User: How does this nanobody sit on its target, a MarR family transcriptional regulator from Bacillota?

Target: MEYNNNFLHWFKQIGEMIEKNGNSKLKDFGLTLSQCHILVYLRHKEEFQASYKEIETISKVAQSSAASMISRLEARGFVKTFTAKTDKRIKLLELTELGKSCVEATAKYIDELENELFEKLTEEEKQTLFVLLIKITN

Starting nanobody: QVQLQESGGGLVQAGGSLRLSCAASGSSISSYLTTWYRQAPGKQREWVATMDKSGLIAYASSVEGRFTLSRDNAKNTVYLQMNSLKPEDTAVYYCNLKYGYLQYWGQGTQVTVSS

The two are predicted to dock like this:
């Protein structure tokens, strides 16, 4: 089986391209695309809070990798961490005011990333691709 | 906090129609992917239809041509018009909003189609 000639290879390459280009666009903010996704997730959460376990789940990474990403975000002042009042074994993080501002400031670069991904497609082709992607992910 | 409330379910005879509504509060639906799922007793949840923020719509093949997804941004409500209903459409229907990995779910509304 030739990896370069099947859809699994193309989806992998697209994913890697998105991550590389996203990280490049976010470099001046000192963020990776994965870290930006964490901040956006928190921005939409009640009281802007989530557990470390939630972050592990949405990031699809090991517990130690999630903790490392959160630690870097805390060091930059984008989140603060604490333990839950109801159970001190549960570690939580909350988006700070600086983190909220960072989400707003990076939004246009995320829009640019999507626009660049599809710039060679016609509107009809984008619409068809949407339908196909929704079908295969459901 | 985003909350979703489905309504419009009920009992209907085969061939009939129902219109489901999903009213959202706490955020504008225009920023999300809006999806209907359904789940029959003892079965896994099944995707029904999705609309993106630009209004592009995808339907499951089992409902295409019979169901129509729409939204009213002013009322912050998503609609599922269900025509030509079949007993196989009997399920609890769930409204879902997605933004990346972030999801919000309604409580569901029962649709029962009798022969």
């Amino acid at each position: 089986m030739e990896y370069n000639n099947n859809f699994l290879h193309w989806f992998k390459q697209i994913g890697e391209m998105i991550e590389k280009n996203g990280n490049s666009k976010l470099k001046d903010f000192g963020l990776t695309l994965s870290q930006c996704h964490i901040l956006v997730y928190l921005r939409h959460k009640e009281e802007f809070q989530a557990s470390y376990k939630e972050i592990e789940t949405i990031s699809k990474v090991a517990q130690s990798s999630a903790a490392s990403m959160i630690s870097r975000l805390e060091a930059r002042g984008f989140v603060k961490t604490f333990t839950a009042k109801t159970d001190k074994r549960i570690k939580l993080l909350e988006l700070t005011e600086l983190g909220k501002s960072c989400v707003e400031a990076t939004a246009k670069y995320i829009d640019e990333l999507e626009n660049e991904l599809f710039e060679k497609l016609t509107e009809e082709e984008k619409q068809t691709l949407f339908v196909l992607l929704i079908k295969i992910t459901n | 906090q985003v909350q979703l409330q489905e309504s419009g379910g009920g009992l209907v005879q085969a061939g009939g129609s129902l219109r489901l509504s999903c009213a959202a509060s706490g955020s504008s639906i225009s920023s999300y992917l809006t999806t209907w799922y359904r789940q029959a007793p003892g079965k896994q949840r099944e995707w029904v239809a999705t609309m993106d923020k630009s209004g592009l719509i995808a339907y499951a093949s089992s409902v295409e041509g019979r169901f129509t997804l729409s939204r009213d941004n002013a009322k912050n409500t998503v609609y599922l018009q269900m025509n030509s209903l079949k007993p196989e459409d009997t399920a609890v229907y769930y409204c879902n909003l997605k933004y990346g990995y972030l999801q919000y779910w309604g409580q569901g509304t029962q649709v029962t189609v009798s022969s």

Reply: It spans two patches. Binder W47 and CDR2 residues T50, D52, L56 and A58 cover the target helix bearing F130, V131 and I134. CDR3 residues Y99, Y101, L102 and Y104 meet the surface around target Y41, H44, I58 and K60. Numbering is sequential along each chain. None of these binders has been made or assayed; structures and binding effects alike are predictions.

User: What does the replacement L56R do?

Reply: Predicted binding is improved, and this mutant becomes the incumbent, the design to build on. Arginine keeps leucine's packing against target Q127 and F130 and adds a salt bridge to E123, which apparently outweighs the nearby positive charge of K126. The binder's I57 backbone also gains a hydrogen bond to target Q127.

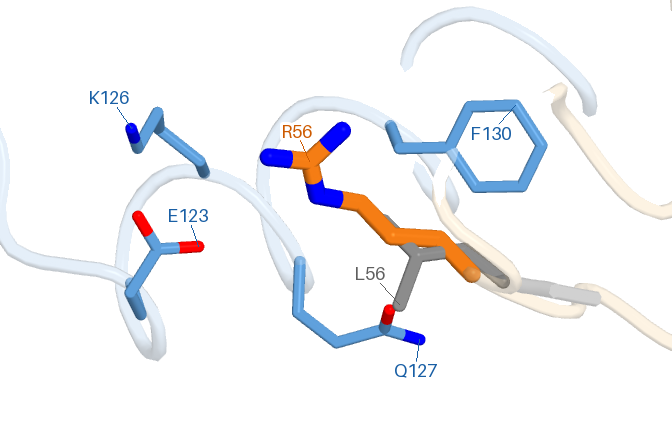
L56R, with the old side chain gray, the new one orange, and target E123, K126, Q127 and F130 blue. In every panel, a dashed line is a polar contact in that particular model; the text follows the consensus of the predictions, so the two can differ.

User: And Y99F?

Reply: Predicted binding is essentially unchanged, so the incumbent stays. Either ring rests against target V40 and H44, suggesting that the hydroxyl contributes little here.

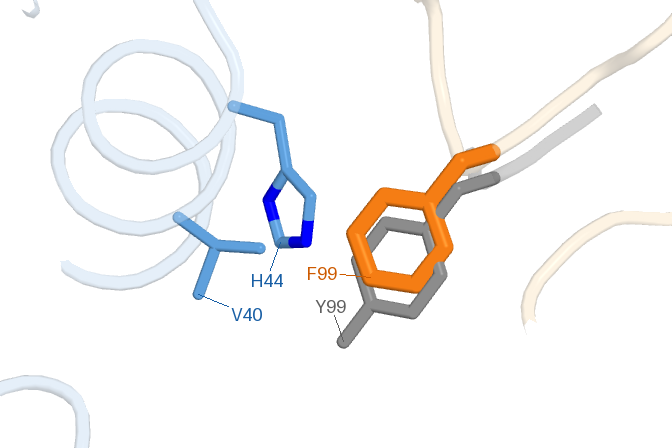
Y99F beside target V40 and H44.

User: What about A58Y+Y59D?

Reply: It brings a large predicted loss. Binder A58 touches target F130, V131 and I134; tyrosine loses I134 and the pose shifts, perhaps because the ring is too bulky. Y59D also removes a glancing contact with target K135, so the blame is uncertain.

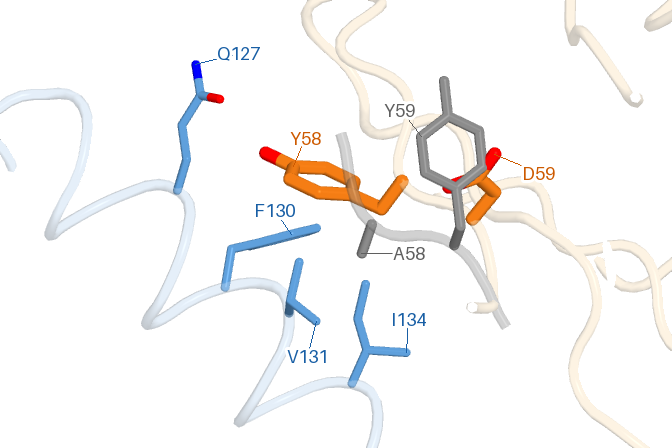
A58Y+Y59D with target Q127, F130, V131 and I134.

User: How does L102S fare?

Reply: Predicted binding stays about level, and leucine is kept. Serine gives up packing against target Y41 and K45, retains H44 and hydrogen-bonds to the Y41 backbone, plausibly an even trade.

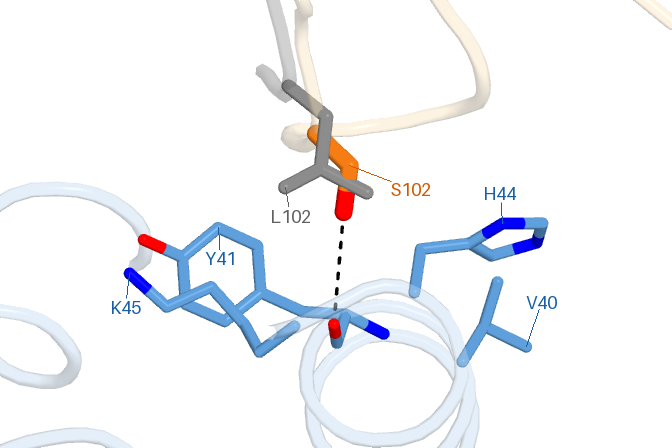
L102S with target V40, Y41, H44 and K45.

User: And I57P+L102F?

Reply: The modelled interface deteriorates sharply. Phenylalanine keeps target Y41 but exchanges H44 and K45 for E54 and I58. Proline preserves the backbone bond to target Q127, yet binder R56 loses its salt bridge. Either replacement could be responsible.

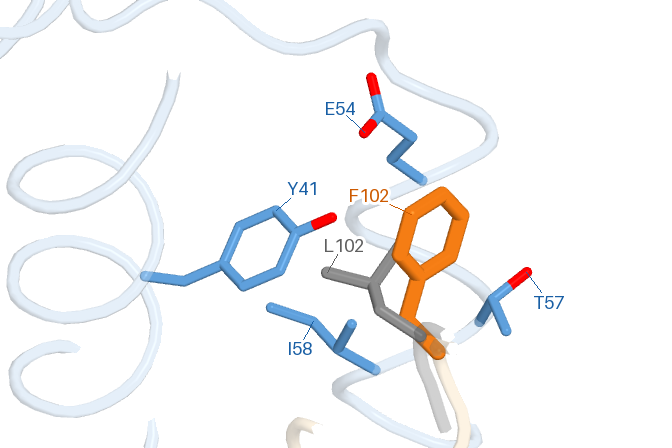
L102F near target Y41, E54, T57 and I58, with the old binder laid onto the new pose.

User: What happens with R56G+Y101A+L102V?

Reply: Predicted binding is greatly reduced. Glycine loses the bridge to target E123 and nearly all of arginine's packing, while alanine loses target Y41 and I58. The pose shifts, with valine now against target T57 and I58. Shrinking all three side chains probably removes too much contact surface.

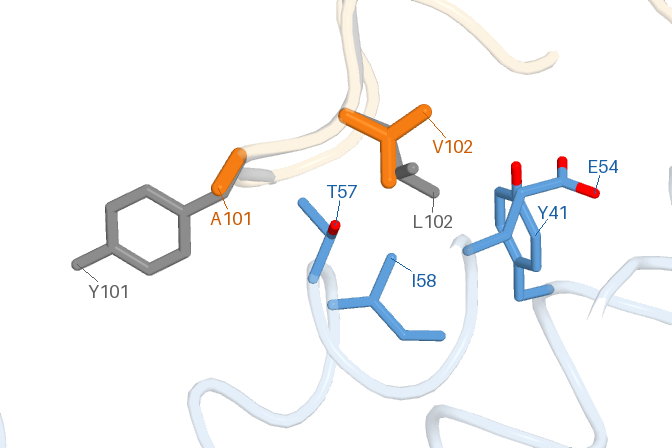
Y101A+L102V near target Y41, E54, T57 and I58, with the old binder superposed on the new pose.

User: What about Y32H+Y99F+Y101E?

Reply: The modelled interface improves, making this the incumbent. Glutamate trades tyrosine's packing on target Y41 and I58 for a salt bridge with K60. The pose shifts, and binder residue 99 leaves target V40 and H44 for H37, Y41 and I58, so a ring still covers that patch. Binder G26 and S27 gain hydrogen bonds to the backbone of target E46 and H44, respectively. Binder residue 32 has no stable contact before or after. Y99F alone is neutral, but no single replacement can be credited.

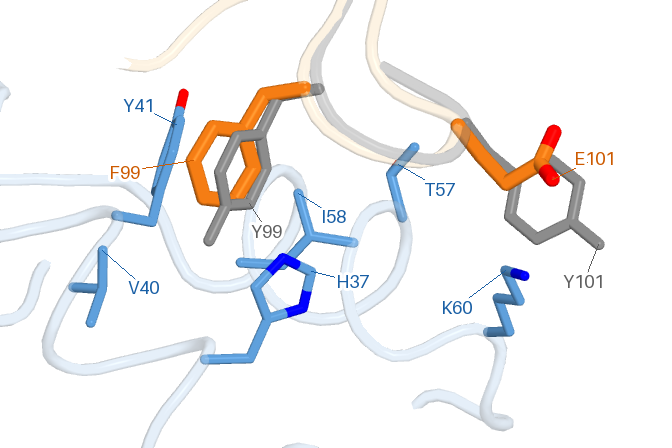
Y99F+Y101E near target H37, Y41, I58 and K60, with the old binder laid onto the new pose.

User: From there, what does S27N+I57L do?

Reply: Predicted binding is reduced. Asparagine still touches target K45 but lacks serine's bond to the H44 backbone, a possible cause. Leucine retains the backbone bond to target Q127, while binder F99 loses target I58.

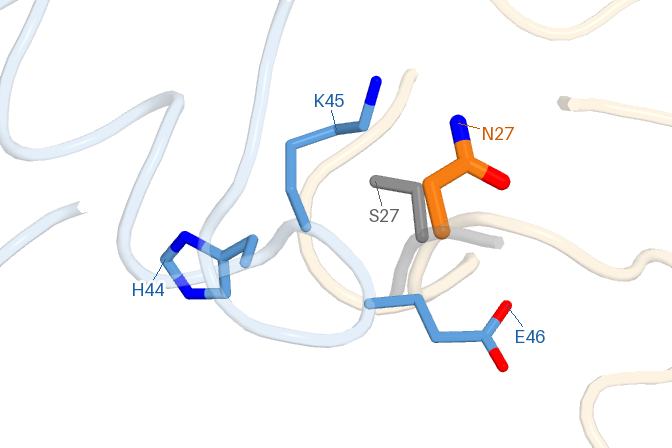
S27N beside target H44, K45 and E46.

User: And S27D+I57T+Y104N?

Reply: The result is a predicted loss. Aspartate only grazes target H44, where serine forms a hydrogen bond, and asparagine loses tyrosine's bonds to target Y41 and E54. Threonine keeps the backbone bond to target Q127. The pose shifts and binder G26 and S28 lose their backbone pairing with the target, so missing hydrogen bonds in either loop may matter.

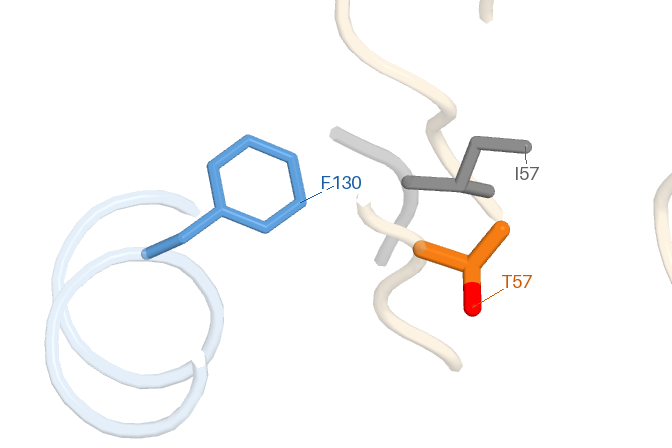
I57T with target F130.

User: What about I57W alone?

Reply: The modelled interface deteriorates. Tryptophan keeps the backbone bond to target Q127 and adds packing there, while binder L33 gains target F130. These contacts do not explain the loss.

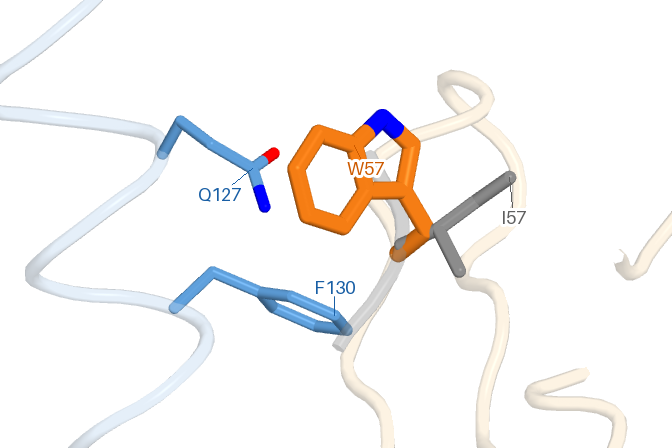
I57W with target Q127 and F130.

User: How does R56L+E101Y fare?

Reply: Predicted binding is much reduced. Leucine lies against target Q127 and F130, and tyrosine returns to target Y41 and I58, sacrificing the K60 salt bridge. The pose shifts and binder G26 and S27 lose their hydrogen bonds, suggesting that one or both charges help position CDR1.

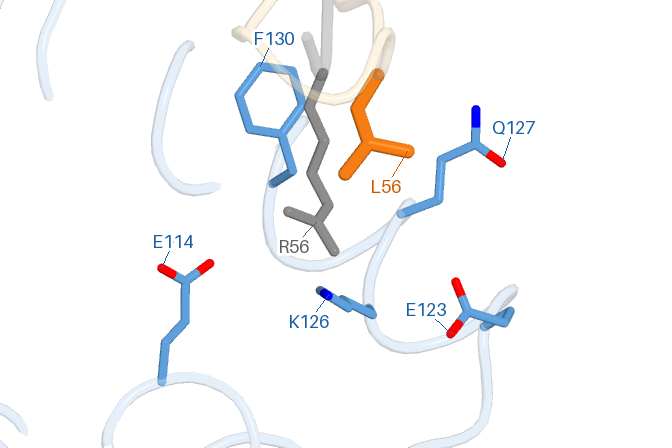
R56L with target E123, K126, Q127 and F130.

User: And R56Q+E101L+L102Y?

Reply: This mutant shows a large predicted loss. Glutamine still touches target F130 and leucine target K60, but both are neutral and the K60 bridge disappears. Tyrosine keeps target E54, T57 and I58 while losing Y41. Packing seemingly cannot substitute for charge, though the effects are entangled.

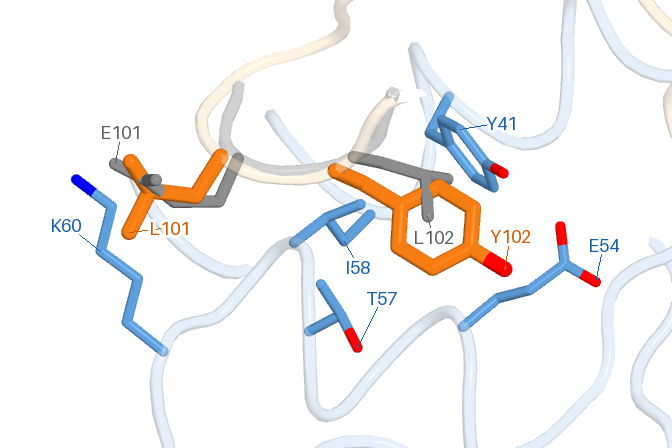
E101L+L102Y with target Y41, E54, T57, I58 and K60.

User: What does S28T+H32Y do?

Reply: It gives a predicted gain and becomes the incumbent. Threonine keeps serine's packing and backbone pairing with target H44 and adds a side-chain hydrogen bond to that backbone. The restored tyrosine reaches target Y41, whereas histidine has no lasting contact. Either or both may help.

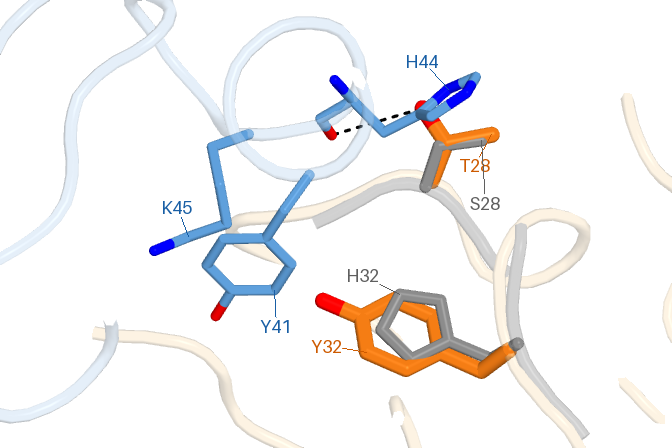
S28T+H32Y with target Y41, H44 and K45.

User: What about S54Y+R56L+F99R?

Reply: The modelled interface deteriorates severely. Leucine cannot form the bridge to target E123 seen in the incumbent. Arginine abandons phenylalanine's site on target H37, Y41 and I58 to hydrogen-bond with H44, perhaps because that patch suits a nonpolar ring. The pose shifts and CDR1 bonds break. Binder residue 54 makes no persistent contact either way.

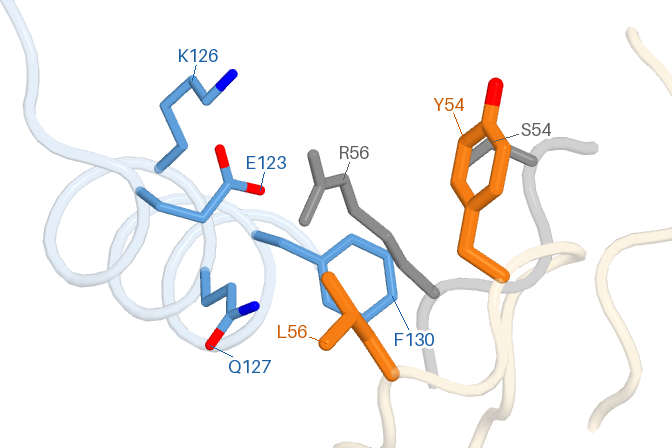
S54Y+R56L with target E123, K126, Q127 and F130.

User: And Y32T?

Reply: Predicted binding is strongly reduced. Threonine loses the contact with target Y41, and binder S27 releases target H44 and K45. Tyrosine's long aromatic side chain probably braces CDR1, which fits the smaller histidine also missing target Y41.

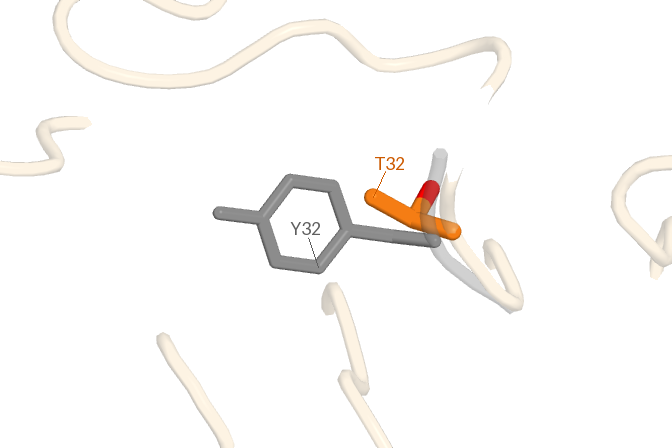
Y32T, with the old binder superposed on the new pose.

User: Which design is best overall?

Reply: The incumbent carrying S28T+L56R+Y99F+Y101E, whose predicted binding is greatly improved over the start.

Final nanobody: QVQLQESGGGLVQAGGSLRLSCAASGSTISSYLTTWYRQAPGKQREWVATMDKSGRIAYASSVEGRFTLSRDNAKNTVYLQMNSLKPEDTAVYYCNLKFGELQYWGQGTQVTVSS

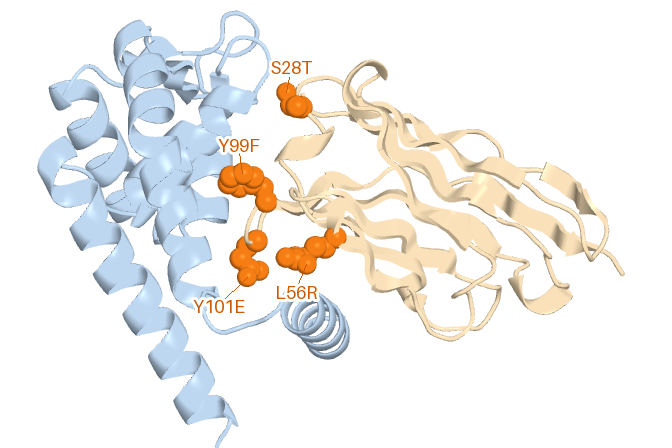
The final complex, with the target pale blue, the binder pale orange and side chains differing from the start as orange spheres.

User: What does this target want from a binder?

Reply: The predictions favor nonpolar packing flanked by complementary charges. On one patch, binder W47, T50 and a small A58 cover the target's F130, V131 and I134 surface, while arginine at binder 56 can reach target E123. On the other, they favor binder Y32 and F99 as rings against target Y41, with L102 alongside, and an acidic residue at binder 101 facing target K60. Binder G26, the small hydroxyl residues S27 and T28, and Y104 supply hydrogen bonds to target E46, H44 and Y41.

Single replacements directly support binder R56, Y32 and isoleucine over tryptophan at 57; the other preferences rest on combined changes or contacts alone. The predictions argue against removing the two charges, shortening binder Y32 or Y104, enlarging A58, or disturbing CDR1's bonds to the target backbone.